# Designing a nanobody against ribonuclease P protein component 1

An isoleucine lies on a β-strand among acidic residues, offering a hydrocarbon side chain in the middle of a charged surface. It marks the site considered here on ribonuclease P protein component 1 from Euryarchaeota, a subunit of the enzyme that trims precursor tRNAs.

Target sequence: MSARKILAVLRSGIIGKEVEVLASPDPSLIGVRGEVIDETRKTLKILRGSKAVVLAKENVVLLIDGLRVDGKLLLGRPEERLKKRYRI

Starting nanobody (VHH, 121 residues): QVQLVETGGGSVQAGDSLTLSCAASERISSFYKIGWYRQVPGKEREPVAALLVETGATNYADSVEGRFTISRDNAKNTMYLRMSSLKPEDTAVYYCAALVETPDGEYYRYWGQGTQVTVSS

This is the structural model for those sequences.
């Protein structure tokens, strides 16, 4: 059940979604919440107030749509993730 | 500084289509992101559709994927939400929004006044 929901998140667009950082090697990022406003192969840009915070996908665990998502699963361009096969 | 004005809301029946328009007082090509949100009374405003201006990349809420389309006409300074196969659950006030990046790297969001969409079964 949760694997199916996580796959839906990975294969849908996440721009516009609210996310929260659940884990990060930078403790100042833990608990940061914001709307995703841009995405690259390796990063997410989230908006906190009027300032953007850039997250390295490989280094974070995020709360998205109520689901705990390892940022490594989000690596790559959005269109490439639509084609990926995941083992989760 | 940015004014957004929605039009095109109204009452329709389930299965119908409706297109919302949003006229902007500034050039849409200068915005960072444009989008549509909706709000049901007693609930938080939720994202429906978004478009990144630079790339044209779009994103939709799961509940509207395949039924709604965001688009823009830069010459008319207007963004659109084409809604098809409408359901009673789509009943809400719809807001257009623009996200503007300043030269100093700050982001400001601007909202329209909202337009009511009511879908009867």
């Amino acid at each position: 059940m949760s694997a199916r929901k996580i796959l839906a998140v990975l294969r849908s667009g996440i721009i516009g979604k609210e996310v929260e950082v659940l884990a990060s090697p930078d403790p100042s990022l833990i608990g940061v919440r914001g709307e995703v406003i841009d995405e690259t192969r390796k990063t997410l840009k989230i908006l906190r107030g009027s300032k953007a915070v850039v997250l390295a996908k490989e280094n974070v665990v995020l709360l998205i749509d109520g689901l705990r998502v390892d940022g490594k699963l989000l690596l790559g361009r959005p269109e490439e993730r639509l084609k990926k096969r995941y083992r989760i | 500084q940015v004014q957004l004005v929605e039009t095109g809301g109204g009452s329709v029946q389930a299965g119908d289509s409706l297109t919302l328009s949003c006229a902007a007082s500034e050039r849409i090509s200068s915005f960072y992101k444009i989008g549509w949100y909706r709000q049901v009374p007693g609930k938080e405003r939720e994202p429906v559709a978004a478009l990144l201006v630079e790339t044209g990349a779009t994103n939709y809420a799961d509940s509207v994927e395949g039924r709604f389309t965001i688009s823009r006409d830069n010459a008319k300074n207007t963004m659109y939400l084409r809604m098809s196969s409408l359901k009673p659950e789509d009943t809400a006030v719809y807001y257009c929004a623009a996200l503007v990046e300043t030269p100093d790297g700050e982001y400001y969001r601007y909202w329209g006044q909202g337009t009511q969409v009511t879908v009867s079964s």

Positions are numbered sequentially along each chain, not by an antibody scheme. All structures here are computed, so every effect on binding is a prediction, not a measurement. Each variant is compared with the baseline, the best design up to that point. The first baseline is the starting nanobody, which has no reliable placement on the target.

## Y to N at position 32, N to V at position 59

The nanobody's Y32 in CDR1 becomes a small amide, and its N59 in CDR2 becomes a branched hydrocarbon. Neither original residue has contacts we can trust. Predicted affinity falls, and both mutations are dropped. The variant also lacks a reliable pose, so contacts cannot explain the result.

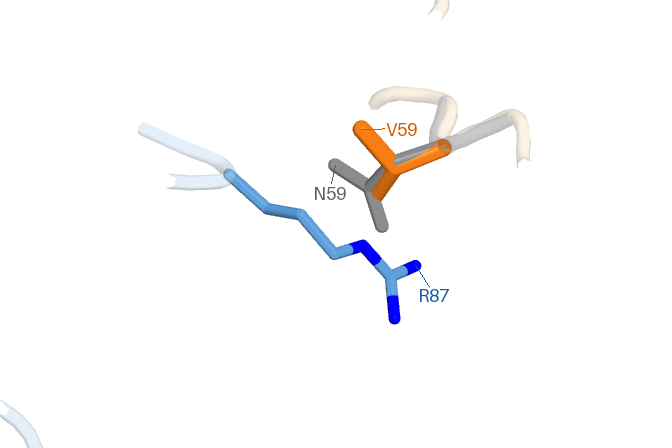
N to V at position 59 near target R87, with the designs superimposed; close-ups show the old side chain in gray, the new in orange and target residues in blue. Each close-up shows one of several predicted models, with close polar atoms joined by dashes; the text counts only contacts that most of the models share.

## K to Y at position 33

An aromatic ring replaces the positive charge of CDR1 residue K33, whose partners are unknown. Predicted binding is weaker, so lysine stays. With the placement still uncertain, we cannot tell whether lost charge or added bulk matters.

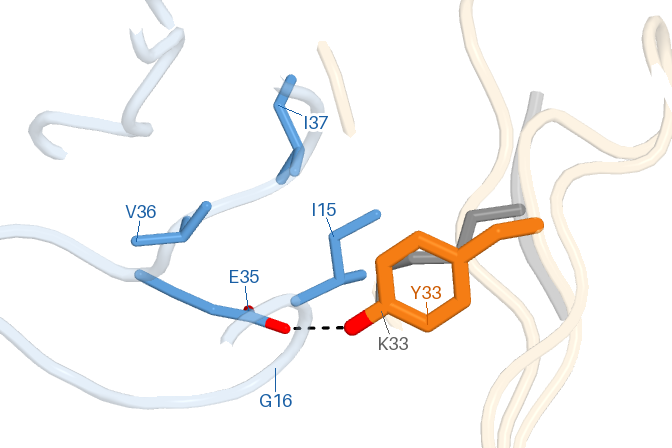
K to Y at position 33, with target I15, G16, E35, V36 and I37.

## K to N at position 33, Y to D at position 107

Here K33 becomes short and neutral, while Y107 in CDR3 trades its ring for an acid. Neither has established contacts. The pair lowers predicted affinity and is discarded. No dependable pose emerges, and the two effects cannot be separated.

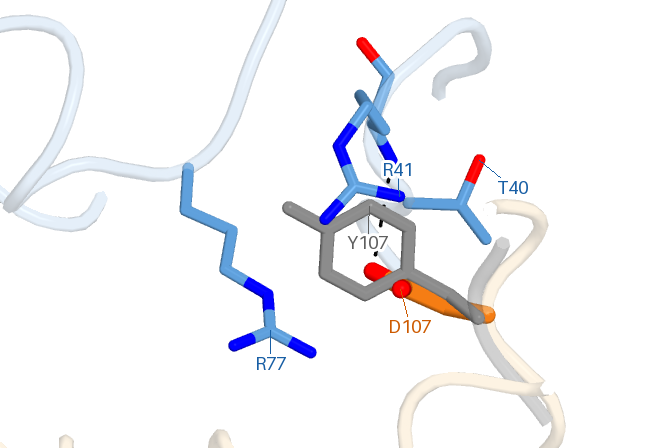
Y to D at position 107 near target T40, R41 and R77, with the designs superimposed.

## Y to V at position 32, L to I at position 52

Two β-branched side chains enter, replacing Y32 and CDR2 residue L52, both without known partners. The variant is predicted to bind more weakly, and the baseline stands. The complex remains too uncertain to supply a reason.

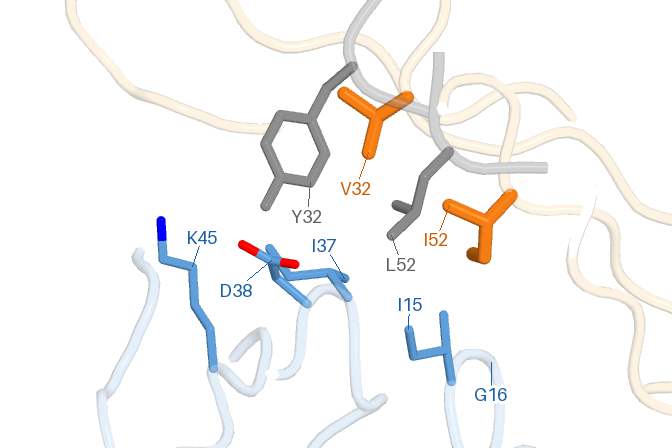
Y to V at position 32 and L to I at position 52, with target I15, G16, I37, D38 and K45.

## Y to W at position 107

Y107, still without assigned contacts, exchanges its phenol for a larger indole. Predicted affinity falls, so tyrosine is retained. There is no trustworthy pose to interpret, but aromatic character alone does not seem to be enough here.

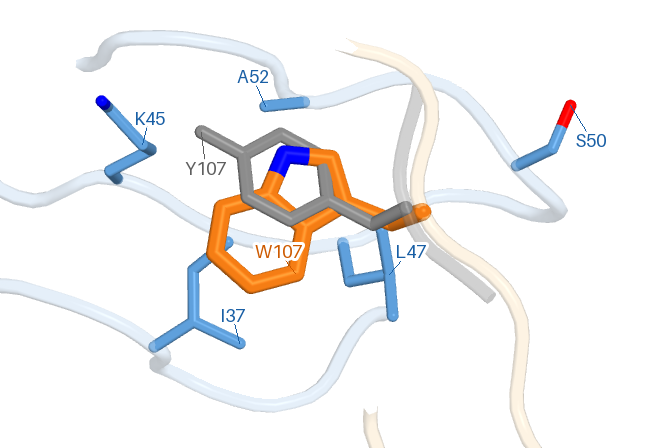
Y to W at position 107, with target I37, K45, L47, S50 and A52.

## Y to D at position 32, L to G at position 52

This variant puts an acid in place of Y32 and removes the side chain of L52, neither of which has a defined contact. Predicted binding weakens, and neither mutation is kept. The nanobody again finds no settled position, leaving the cause open.

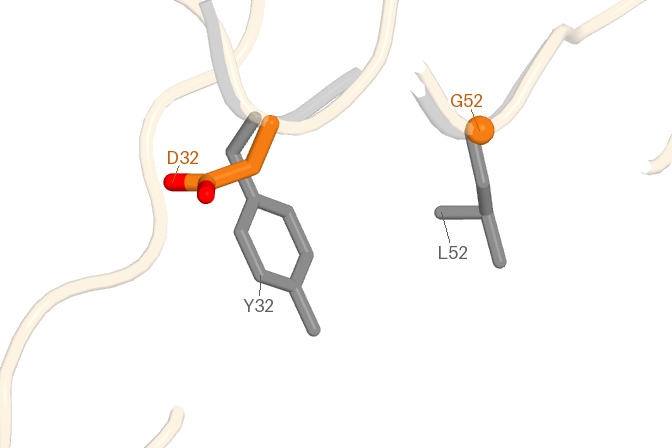
Y to D at position 32 and L to G at position 52, with the designs superimposed and no target residue close enough to draw.

## Y to D at position 32

Now aspartate replaces Y32 by itself, in the same unplaced baseline. Predicted affinity falls, and the mutation is rejected. Although there are no contacts to consult, this isolates a preference for tyrosine over aspartate at position 32.

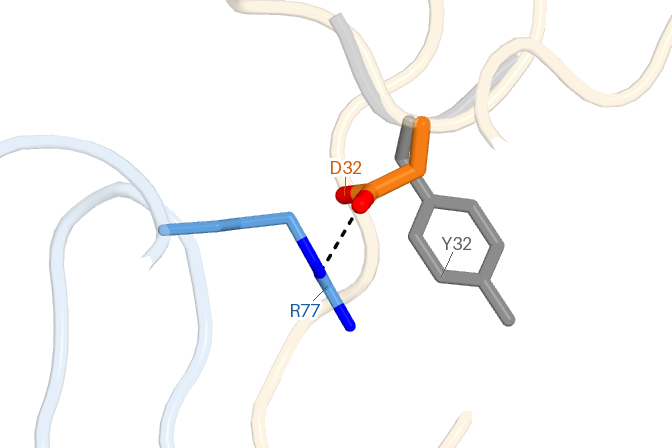
Y to D at position 32 near target R77, with the designs superimposed.

## Y to D at position 32, L to H at position 52

The same aspartate is paired with a polar ring in place of L52, again with no known contacts to lose. Predicted binding is weaker, so the starting nanobody remains the baseline. The pose is unresolved, and the aspartate may account for the decline without any contribution from histidine.

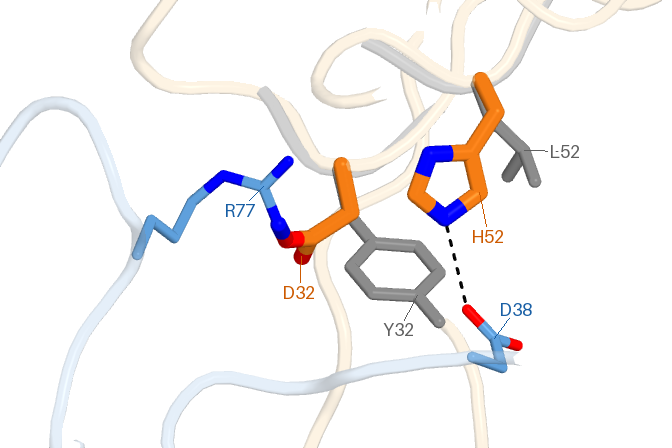
Y to D at position 32 and L to H at position 52 near target D38 and R77, with the designs superimposed.

## A to R at position 57, D to S at position 104

A57 in CDR2 becomes long and positive, and D104 in CDR3 loses its negative charge. Neither has known partners beforehand. Predicted affinity rises, and both mutations enter the baseline.

The nanobody now has a credible pose. Its R57 forms a salt bridge with target E79 and lies against target R77, despite their like charges. Its S104 only grazes target K51. The salt bridge plausibly helps fix the orientation, but neither mutation is tested alone.

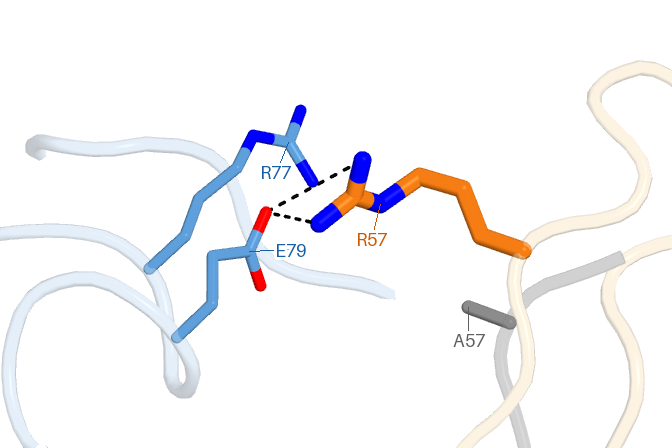
A to R at position 57, with target R77 and E79.

## K to Q at position 33

In the new baseline, the nanobody's K33 rests against target I15 and forms a salt bridge with target E35. Glutamine offers a neutral amide instead. Predicted binding is stronger, and Q33 is carried forward.

Q33 gives up both contacts and hydrogen-bonds to the backbone of target I37, while the nanobody's L52 gains contact with target D38. A well-placed backbone bond may be worth more than a salt bridge, whose charges must shed water. Asparagine may be too short for this and tyrosine too bulky, though both were tried before a pose was established.

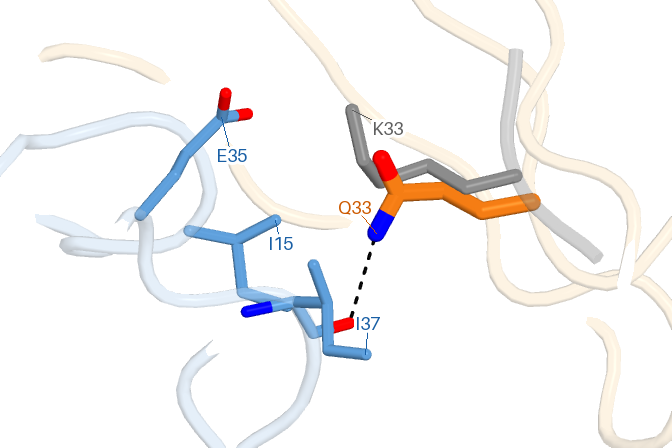
K to Q at position 33, with target I15, E35 and I37.

## Y to D at position 32, N to L at position 59

The nanobody's Y32 lies against target I37 and hydrogen-bonds to target D38 and K45. Its N59 contacts target G13 and I15 and bonds to the I15 backbone. With both replaced, predicted affinity falls sharply, and the variant is discarded.

The reliable pose disappears. Aspartate would remove a ring and bring negative charge toward D38, while a leucine side chain cannot form hydrogen bonds. Either could contribute.

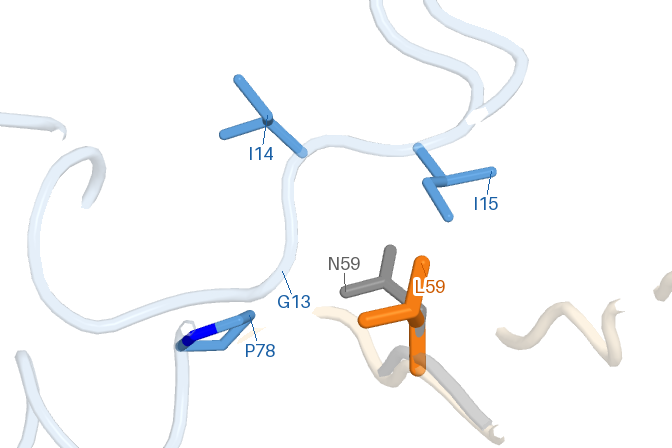
N to L at position 59 with target G13, I14, I15 and P78, with the designs superimposed.

## N to H at position 59, Y to N at position 108

Histidine replaces N59, which touches target G13 and I15 and bonds to the I15 backbone. Asparagine replaces CDR3 residue Y108, which rests on target S50. Predicted affinity is essentially unchanged, so the baseline stays.

H59 keeps only the packing against I15, and N108 has no lasting contact. Elsewhere, the nanobody's E106 gains a salt bridge with target K51, which may offset those losses.

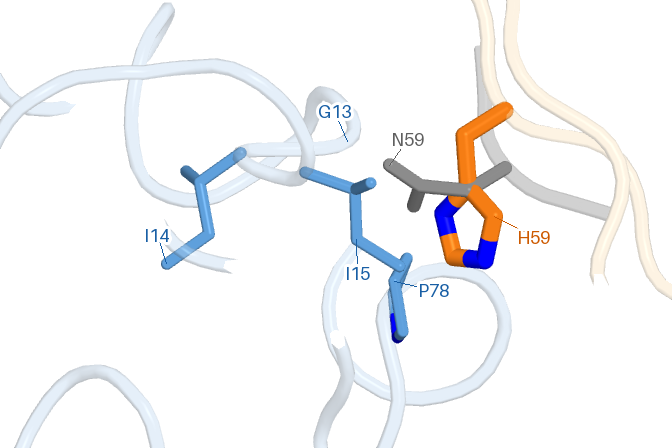
N to H at position 59, with target G13, I14, I15 and P78.

## N to D at position 59, Y to E at position 108

The same two residues, N59 against the target's G13–I15 loop and Y108 against target S50, now become acids. Predicted binding is much stronger, and this variant becomes the baseline.

D59 keeps the packing on G13 and I15 and hydrogen-bonds to the backbones of both I14 and I15. A carboxylate is well suited to accepting bonds from neighboring backbone NH groups, which may outweigh repulsion from nearby target E39. E108 makes no persistent contact. D59 is therefore the likelier source of the gain, although the pairing leaves that unproven.

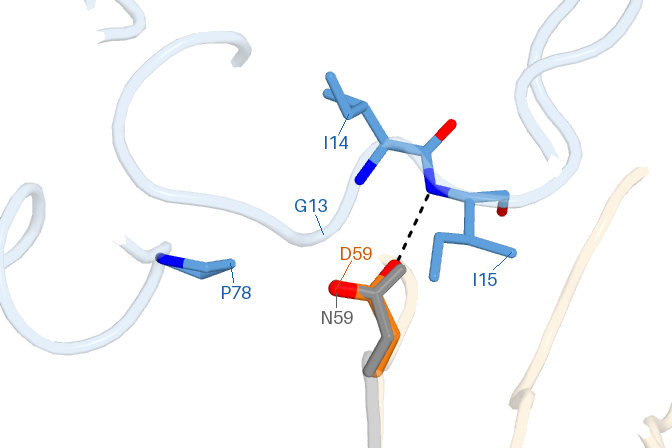
N to D at position 59, with target G13, I14, I15 and P78.

## L to F at position 52

The nanobody's L52, which sits against target D38, becomes a larger aromatic residue. Predicted affinity holds about level, and leucine is kept.

F52 touches target I15 and I37 as well as D38, and framework residue P47 reaches target K17. However, the nanobody's Y32 loses its hydrogen bond to target K45. The gains and the loss may cancel, a reminder that more contact need not improve a design.

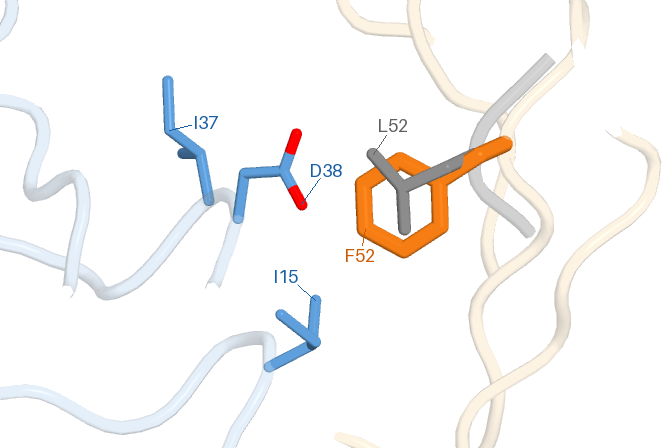
L to F at position 52, with target I15, I37 and D38.

## L to E at position 99, R to Q at position 109

In CDR3, L99 lies against target I37, and R109 forms a salt bridge with target E35. The first becomes acidic and the second neutral. Predicted binding is far weaker, and neither mutation is adopted.

No dependable pose survives. The pair probably puts a charge against hydrophobic I37 while removing a counter-charge from an acidic strand, but the share of each is unknown.

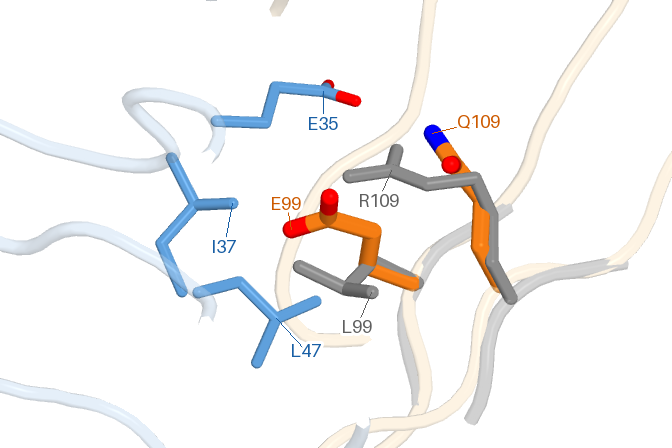
L to E at position 99 and R to Q at position 109 with target E35, I37 and L47, with the designs superimposed.

## D to F at position 59, Y to S at position 107

The nanobody's D59 contacts target G13 and I15 and bonds to the I14 and I15 backbones. Its Y107 covers target I37, L47 and A52, hydrogen-bonds to K45, and pairs backbone to backbone with S50. Replacing both causes a large fall in predicted affinity, and the baseline stands.

The variant can no longer be placed reliably. Phenylalanine cannot supply aspartate's hydrogen bonds, and serine is too small to cover the hydrophobic patch, so two anchors are probably lost together.

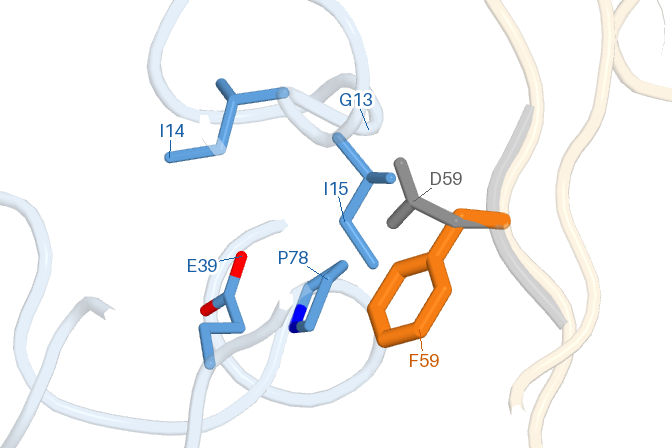
D to F at position 59 with target G13, I14, I15, E39 and P78, with the designs superimposed.

## The resulting design

The best design carries K to Q at position 33, A to R at 57, N to D at 59, D to S at 104 and Y to E at 108. Its predicted binding is much stronger than that of the starting nanobody, and its interface is modeled with confidence.

Final sequence: QVQLVETGGGSVQAGDSLTLSCAASERISSFYQIGWYRQVPGKEREPVAALLVETGRTDYADSVEGRFTISRDNAKNTMYLRMSSLKPEDTAVYYCAALVETPSGEYERYWGQGTQVTVSS

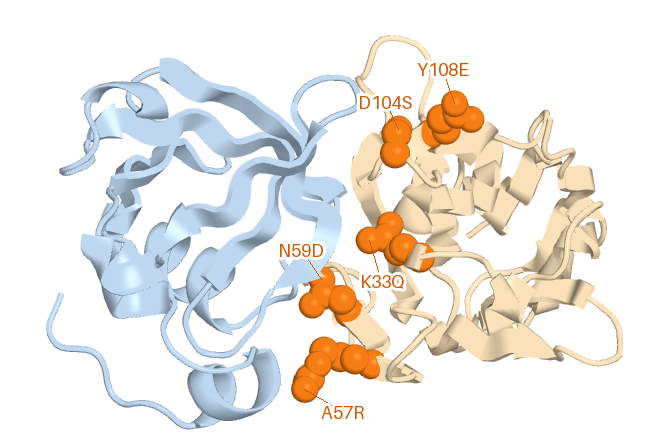
The whole final complex, with the target in pale blue, the nanobody in pale orange and the side chains that differ from the start as orange spheres.

## What this target wants from a binder

The predictions favor hydrophobic cover over target I37, supplied by the nanobody's L99 and Y107, with the tyrosine extending to target L47 and A52. Tyrosine also suits position 32, where it bonds to target D38 and K45.

They also favor polar side chains that reach exposed target backbone: glutamine at position 33 for I37, and probably aspartate at 59 for I14 and I15. Nanobody R57 and R109 provide positive partners for target E79 and E35, and framework residue Y37 adds a hydrogen bond to E35. Position 52 accepts leucine or phenylalanine, while positions 104 and 108 contribute little direct contact.

The predictions argue against aspartate at 32, tryptophan at 107, and lysine or tyrosine at 33. With less certainty, because the mutations came in pairs, they also discourage hydrophobic side chains at 59, small residues at 32 or 107, an acid at 99 and loss of the positive charge at 109.